Engineer: The target is a VOC domain-containing protein from Actinomycetes.

Target sequence: MGETGAVPTITGFDHVALTVADLSVSVPFYTALWGLPPVASMNDGSFRRQVIALPGGTNLGLTEHDRAGAGFDPTAAGLDHIGFAVADRDELATWVRHLDGLGIEHSGPVEADYGVAVSFTDPDGVALELFVGRRAT

Starting nanobody, numbered sequentially: QLQLVESGGGLVQAGGSMRLSCAASGTGGIGLMGWHRQAPGKQRELVAKILAKYTYYDDSVKGRFTISRDNTKNTVYLQMNSLKVEDTAVYYCAAWSFKGGVTEYWGQGTQVTVSS

Backbone model:
């Protein structure tokens, strides 16, 4: 009987939680962006959190703390941006129309060797990206 | 620069109704609009917000107040029904632009007085 040192597994991303300055701004923003209302709320006495279930099973948490912190800075060590997979260029074009309808400023489609992206920010300046990957075949 | 102009305030009897309007003048790019209110001696509090078709209400006004928006006119409305004396306040229109970050705009406020 041999031993194996197999690395334990995960099944993917489960959730991301963001700190927000004002839930009354961020919840409407993300609810309209995804077309999905929050599915859970939490209050621990020092923070309030709303949870939005994203397409594909990942959860996004929005947390307002009683104590204000520094604003988001993508050049600070930590989170640079969050990318969301979009099926193809036609769906990305539909996303551009959706962002326009919400009054959200964005980059429009930007081509690169690895794919095409549309970049924008949330109310706290968190960098967000809609991305269609280019397959190597 | 964005300007917000409220209208429709005034005196109303308890149990009555009133509709507030807020027109935004300026170029497009207004994402979120809404209403806050401030009663004498109290902090300003959320009443309602709207982004596209999605609406959000403070619990104290749910079922009595309705927010709506005409995107072609950049105008938000607050229909206030079953008014109570406790609804007496200055009502402020607010807007949040998501062009180049988040910018917050406030109107000058309109007085709503509910008499018993």
């Amino acid at each position: 009987m041999g031993e194996t040192g197999a690395v334990p597994t995960i099944t993917g991303f489960d959730h991301v939680a963001l700190t927000v300055a004002d839930l009354s701004v961020s919840v409407p923003f993300y609810t309209a962006l995804w077309g999905l209302p929050p599915v859970a709320s939490m209050n621990d006495g020092s923070f309030r959190r709303q949870v939005i279930a994203l397409p594909g099973g990942t959860n996004l948490g929005l947390t307002e703390h009683d104590r204000a912190g520094a604003g988001f800075d993508p050049t600070a060590a930590g989170l640079d941006h969050i990318g969301f997979a979009v099926a193809d260029r036609d769906e990305l074009a539909t996303w551009v129309r959706h962002l326009d309808g919400l009054g959200i400023e964005h980059s429009g489609p930007v081509e690169a060797d690895y794919g095409v992206a549309v970049s924008f920010t949330d109310p706290d300046g968190v960098a967000l990206e809609l991305f269609v990957g280019r397959r190597a075949t | 620069q964005l300007q917000l102009v409220e209208s429709g305030g005034g005196l109303v009897q308890a149990g009555g109704s009133m509709r507030l309007s807020c027109a935004a003048s300026g170029t497009g790019g207004i994402g979120l609009m809404g209403w806050h209110r401030q009663a004498p001696g109290k902090q300003r509090e959320l009443v309602a917000k709207i982004l596209a078709k999605y609406t959000y209400y403070d619990d104290s006004v749910k079922g009595r107040f309705t927010i709506s928006r005409d995107n072609t006119k950049n105008t938000v409305y607050l229909q206030m029904n079953s008014l109570k004396v406790e609804d007496t306040a200055v009502y402020y229109c607010a807007a949040w632009s998501f062009k180049g970050g988040v910018t917050e705009y406030w109107g000058q406020g309109t007085q709503v007085t509910v008499s018993s």

Analyst: All structures and binding changes here are computational predictions, not measurements.

Engineer: What does lysine in place of Gly29, in the binder's CDR1, do?

Analyst: It is predicted to improve binding. The starting design has no reliable pose, whereas this mutant settles with Lys29 against target Gly103. That contact may help, as may a less flexible loop. The mutant becomes the template.

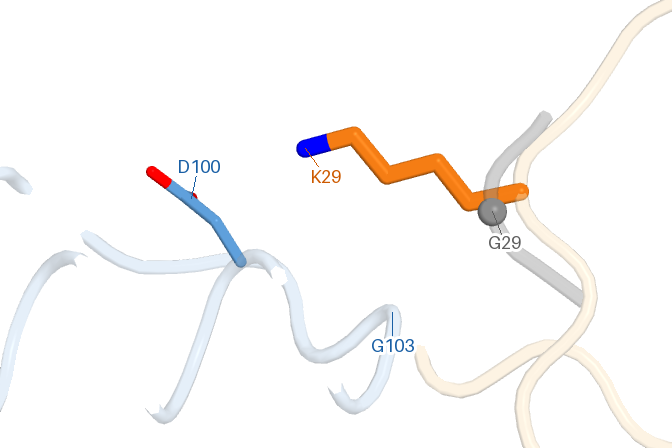
Lysine in place of Gly29 near target Asp100 and Gly103, with the old side chain gray, the new one orange and target residues blue. Here and below, any dashes link polar atoms that lie close in one sampled model; a bond that most other predictions lack is treated as absent in the text.

Engineer: And valine in place of Phe98, in CDR3?

Analyst: A large predicted loss. Phe98 nestles against target Val25, Phe29, Ile104 and Pro123, and its backbone hydrogen-bonds to that of target Glu105. Valine is probably too small to span this hydrophobic patch, and the mutant has no dependable pose.

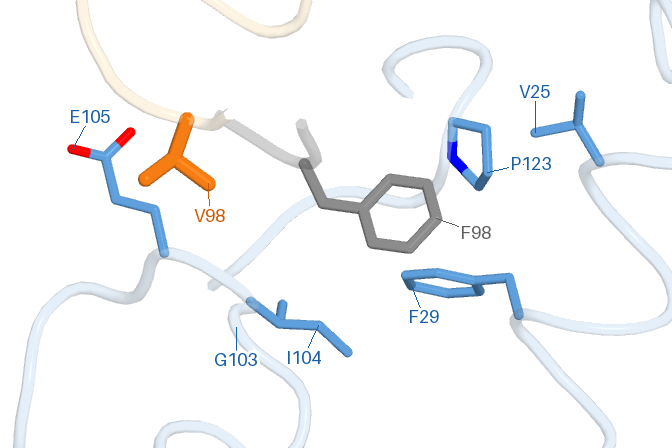
Valine in place of Phe98, overlaid on the template's pose, with target Val25, Phe29, Ile104 and Pro123.

Engineer: What about proline in place of Tyr54 in CDR2, with leucine in place of Gly100 in CDR3?

Analyst: The pair is predicted to impair binding severely. In the template, Tyr54 lies against target Thr31, Ala32 and Gly35, while Gly100 only grazes target Glu105 and Thr121. The mutant cannot be placed reliably. Proline removes the ring and constrains the backbone, but either mutation could be responsible.

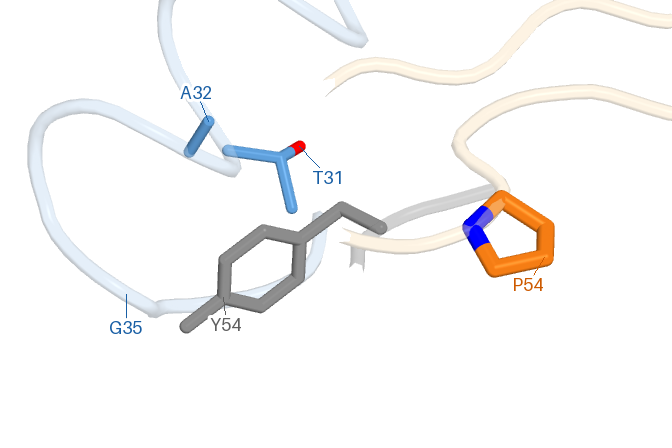
Proline in place of Tyr54, overlaid on the template's pose, with target Thr31, Ala32 and Gly35.

Engineer: How does threonine in place of Lys29 fare alongside valine in place of Leu51, in CDR2?

Analyst: The predicted loss is large, so the template stays. Lys29 rests on target Gly103 and Leu51 on target Ala32. Both replacements are shorter and branch near the backbone, so they may fall short of those partners. No clear pose emerges, and their effects can't be separated.

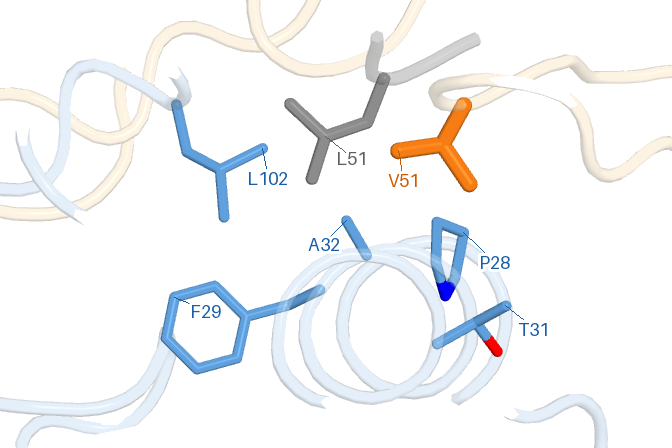
Valine in place of Leu51, with target Pro28, Phe29, Ala32 and Leu102.

Engineer: What happens with phenylalanine in place of Tyr56, in CDR2?

Analyst: That brings a predicted gain, and it joins the template. Tyrosine contacts target Ser24, Val27 and Pro28, while phenylalanine contacts Pro28 and Thr31. Binder Leu46 also loses its contact with target Ser24. Without the hydroxyl, the ring may sit more comfortably along this helix.

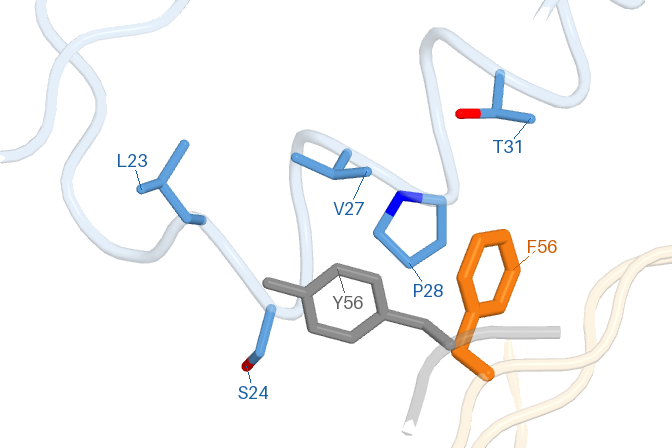
Phenylalanine in place of Tyr56, with target Ser24, Val27, Pro28 and Thr31.

Engineer: And alanine in place of Gly101, in the binder's CDR3?

Analyst: It is predicted to impair binding sharply. The glycine backbone hydrogen-bonds to target Thr121, but alanine holds no lasting contact, and binder Phe98 loses its packing against target Pro123. This suggests that even one added methyl group can disturb the surrounding loop.

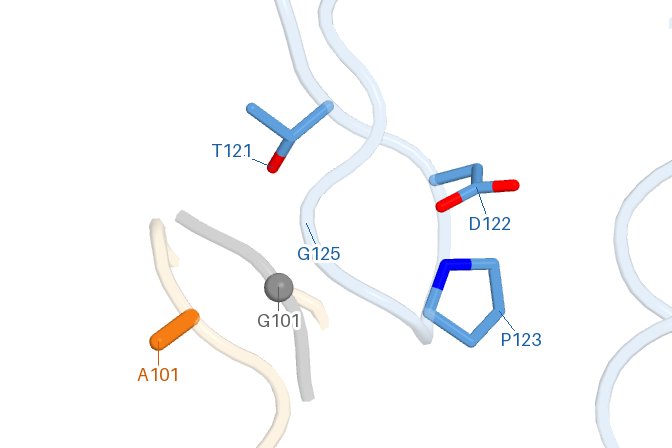
Alanine in place of Gly101, with target Thr121, Asp122, Pro123 and Gly125.

Engineer: What about phenylalanine in place of Gly101, together with serine in place of Lys49 in CDR2?

Analyst: Predicted binding is essentially unchanged, and neither mutation is kept. Lys49 packs against target Ser24 and hydrogen-bonds to it, backbone included, whereas serine merely brushes target Pro28. Phe101 loses the bond to target Thr121 and finds no stable partner. The contacts don't explain why this pair is tolerated when alanine alone is not.

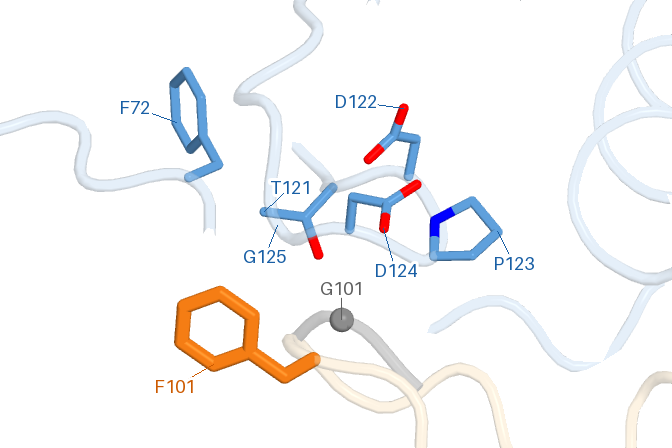
Phenylalanine in place of Gly101, with target Phe72, Thr121 and Pro123.

Engineer: Suppose CDR3 has tyrosine in place of Trp96 and asparagine in place of Gly100?

Analyst: Together they are predicted to improve binding, and both carry forward. Tyr96 meets target Val25 as tryptophan does, and Asn100, like glycine, skims target Glu105 and Thr121. Elsewhere, binder Phe98 regains packing against Val25, while binder Glu104 comes near target Asp22, a potentially repulsive pairing. Better seating of the loop may outweigh that, though neither mutation can be credited alone.

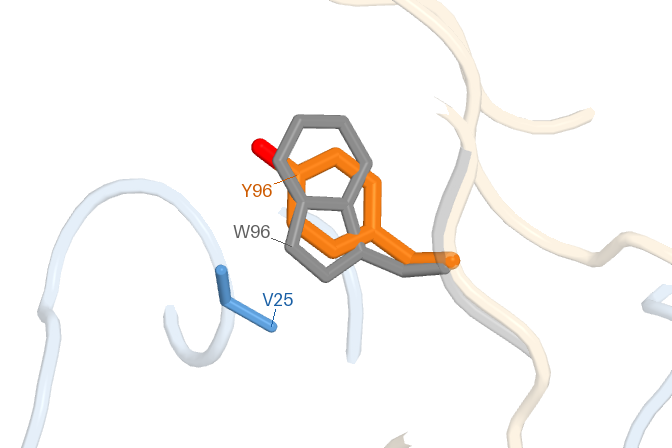
Tyrosine in place of Trp96, with target Val25.

Engineer: On this template, what does valine in place of Phe98 do?

Analyst: Again there is a large predicted loss. Phe98 still bridges target Val25, Phe29, Ile104 and Pro123, and with valine no trustworthy pose remains. The mutations adopted since apparently cannot make up for the missing ring.

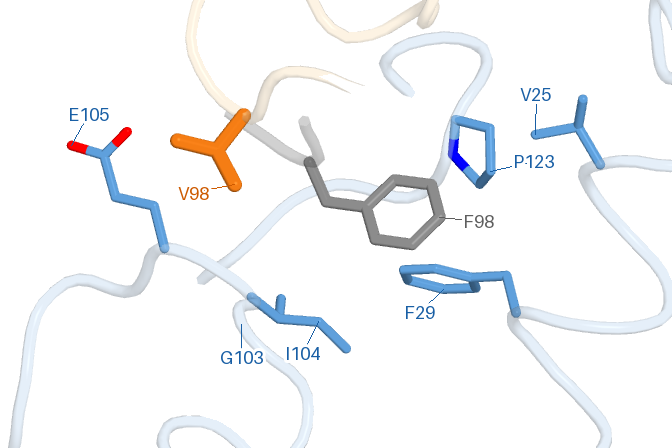
Valine in place of Phe98, overlaid on the current template's pose, with target Val25, Phe29, Ile104 and Pro123.

Engineer: And phenylalanine in place of Val102, also in CDR3?

Analyst: That is predicted to impair binding greatly. Val102 holds target Pro123 through both packing and a hydrogen bond between backbones. The mutant has no settled pose, perhaps because the larger ring cannot fit while the backbones stay paired.

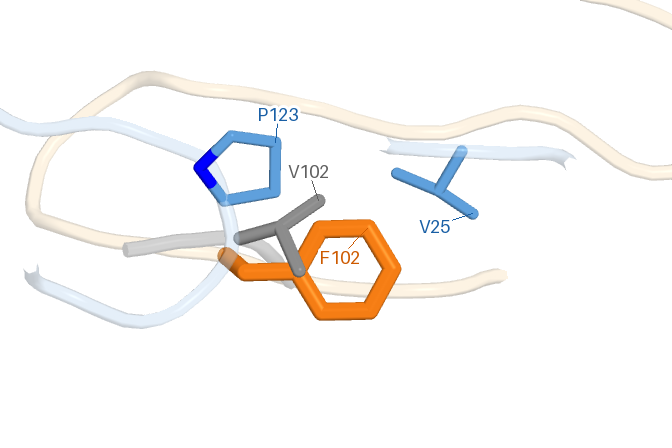
Phenylalanine in place of Val102, with target Val25 and Pro123.

Engineer: How about lysine in place of the binder's Tyr54?

Analyst: A heavy predicted loss. In this template the tyrosine covers target Ala32 and Gly35, and with lysine the binder's placement becomes uncertain. Such small residues probably offer a shallow surface that suits a flat ring better than a flexible, charged chain.

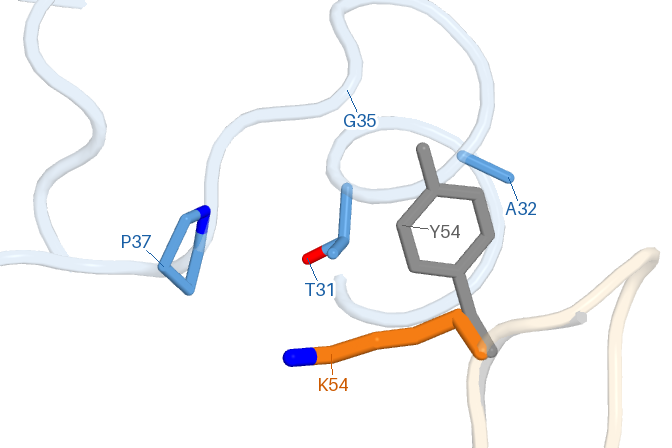
Lysine in place of Tyr54, overlaid on the template's pose, with target Thr31, Ala32, Gly35 and Pro37.

Engineer: What of arginine in place of Tyr54, with histidine in place of Asn100?

Analyst: This mutant is also predicted to impair binding severely, and it lacks a reliable pose. It gives up the ring against target Ala32 and Gly35, along with the asparagine that lightly touches target Glu105 and Thr121. That fits a need for tyrosine's ring, although histidine may contribute.

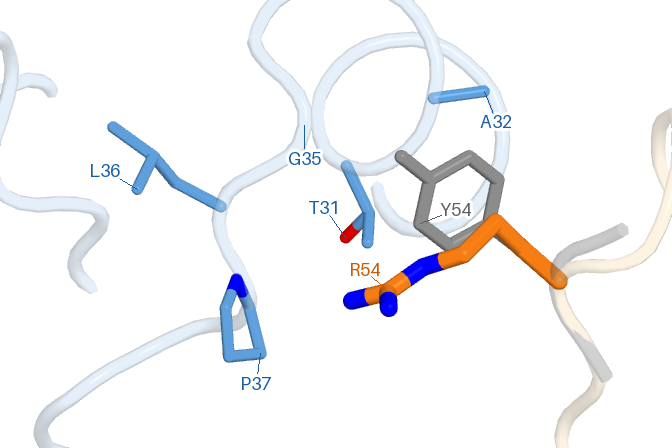
Arginine in place of Tyr54, overlaid on the template's pose, with target Thr31, Ala32, Gly35 and Leu36.

Engineer: What follows from methionine in place of the binder's Tyr96?

Analyst: A large predicted loss. Methionine still reaches target Val25, but the pose shifts. Binder Phe98 leaves Val25, and the backbone hydrogen bonds from binder Gly101 to target Thr121 and from binder Val102 to target Pro123 disappear. An aromatic residue at 96 may brace CDR3 so that its neighbours can engage.

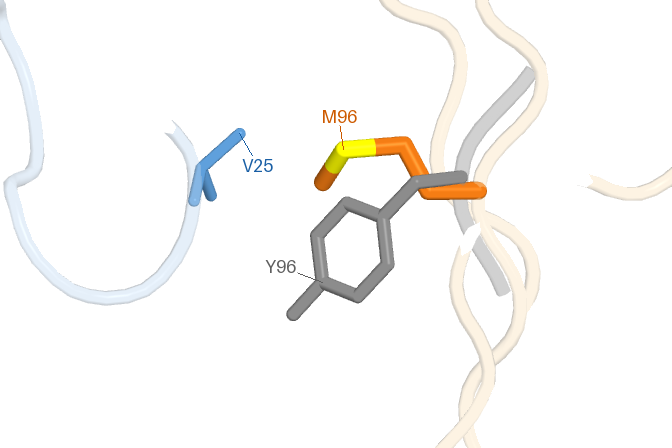
Methionine in place of Tyr96, with target Val25.

Engineer: And alanine in place of the binder's Val102?

Analyst: It is predicted to impair binding strongly. Alanine keeps both the backbone bond and the packing with target Pro123, yet binder Phe98 loses target Val25. Taken with the phenylalanine mutant, this suggests that valine is large enough to support the loop without crowding it.

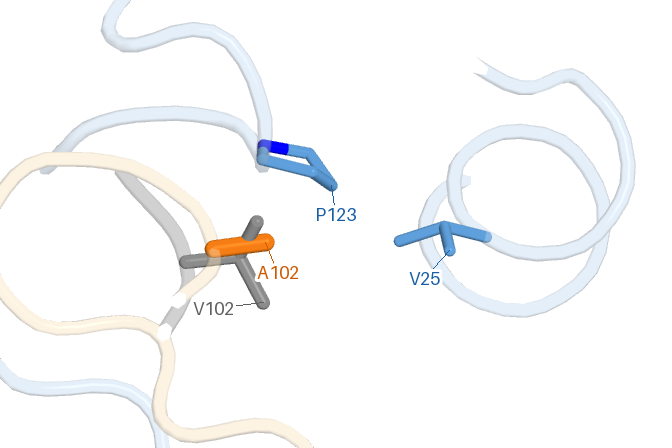
Alanine in place of Val102, with target Val25 and Pro123.

Engineer: What if the binder has valine in place of both Phe56 and Phe98?

Analyst: The predicted loss is large, with no convincing pose. One ring is removed from target Pro28 and Thr31, the other from the patch around target Phe29. Valine at 98 is very damaging by itself, so this says little about position 56.

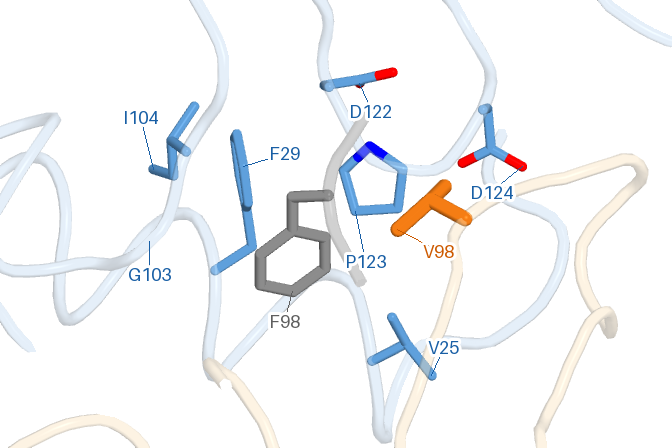
Valine in place of Phe98, overlaid on the template's pose, with target Val25, Phe29, Ile104 and Pro123.

Engineer: In CDR2, how about isoleucine in place of Leu51 and glutamate in place of Lys53?

Analyst: They give a predicted gain, and both enter the template. Leucine contacts only target Ala32, while isoleucine also reaches target Pro28 and Leu102, and binder Tyr54 picks up target Thr31. Neither residue at 53 has a persistent target contact. Broader hydrophobic packing is a plausible cause, but an effect of the charge reversal can't be excluded.

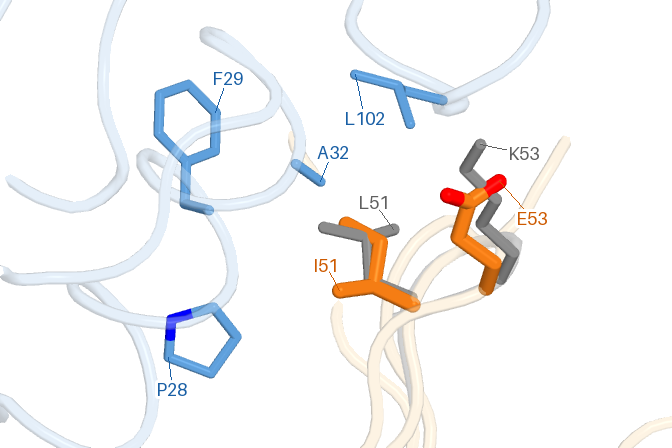
Isoleucine in place of Leu51 and glutamate in place of Lys53, with target Pro28, Phe29, Ala32 and Leu102.

Engineer: And tyrosine in place of Ile51, with isoleucine in place of Ala52?

Analyst: The pair is predicted to impair binding and is not kept. Tyr51 retains isoleucine's partners, adds target Phe29 and hydrogen-bonds to the backbone of target Leu102. Ile52 presses against that leucine, which alanine hardly reaches. The added contacts don't explain the loss, though crowding or the cost of burying a hydroxyl might.

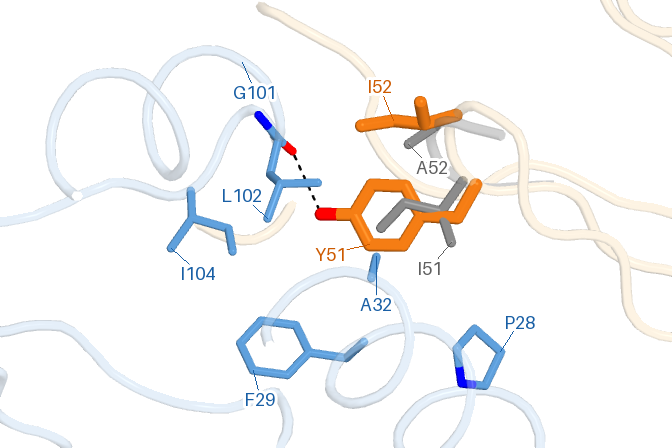
Tyrosine in place of Ile51 and isoleucine in place of Ala52, with target Pro28, Phe29, Ala32 and Leu102.

Engineer: What does isoleucine in place of Phe98 do?

Analyst: It causes a large predicted loss. The binder adopts a different pose, with Ile98 against target Phe29 and Ala32. The position no longer contacts target Val25, Ile104 or Pro123, or pairs with the backbone of target Glu105. Hydrophobicity alone seems insufficient without the ring's size and shape.

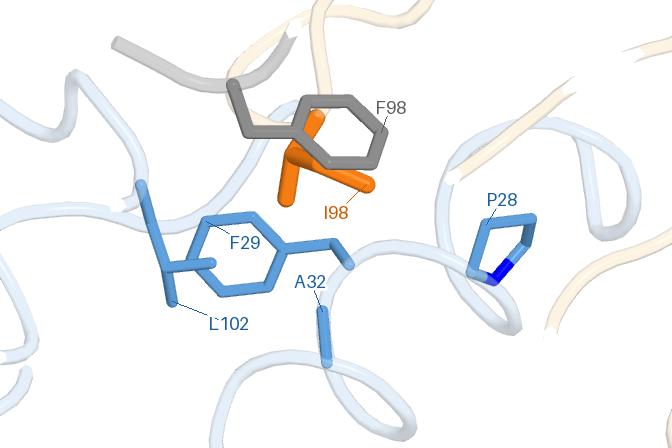
Isoleucine in place of Phe98, with the template overlaid on the mutant's pose near target Pro28, Phe29, Ala32 and Leu102.

Engineer: Which design comes out best overall?

Analyst: The template carrying Lys29, Ile51, Glu53, Phe56, Tyr96 and Asn100. It shows a large predicted gain over the start, and its interface is modelled with confidence.

Final sequence: QLQLVESGGGLVQAGGSMRLSCAASGTGKIGLMGWHRQAPGKQRELVAKIIAEYTFYDDSVKGRFTISRDNTKNTVYLQMNSLKVEDTAVYYCAAYSFKNGVTEYWGQGTQVTVSS

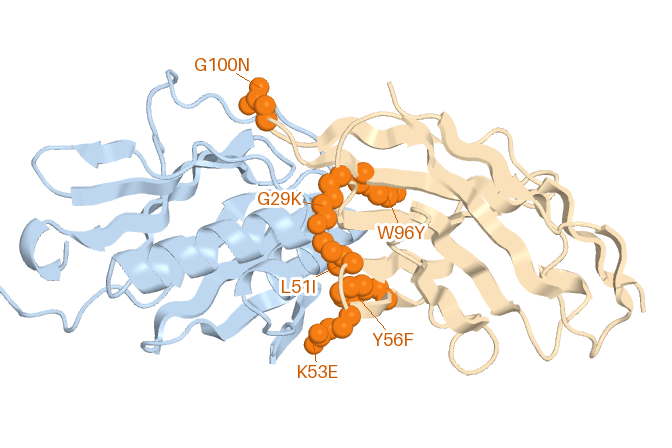
The final complex, with the target pale blue, the binder pale orange and side chains that differ from the start as orange spheres.

Engineer: So what does this target want from a binder?

Analyst: The predictions favor closely fitted hydrophobic packing, supported by backbone hydrogen bonds. In CDR3, that means phenylalanine at 98 against target Val25, Phe29, Ile104 and Pro123, an aromatic residue at 96, and valine at 102 on target Pro123. Glycine at binder position 101 preserves the bond to target Thr121, though one double mutant manages without it.

Along the target helix bearing Pro28, Thr31 and Ala32, they favor isoleucine at binder position 51, tyrosine at 54 and phenylalanine at 56. Binder Lys29 on target Gly103 is preferred over glycine. Binder Leu32 against target Val25 and Pro28, Lys49 against target Ser24, and Lys99 against target Glu105 add contacts whose individual value is untested.

The predictions argue against aliphatic replacements for the binder's rings at 96 and 98, positive charge at 54, alanine at 101, and either shrinking or enlarging Val102. Extra bulk at 51 and 52 together is also disfavored, even though it adds contacts.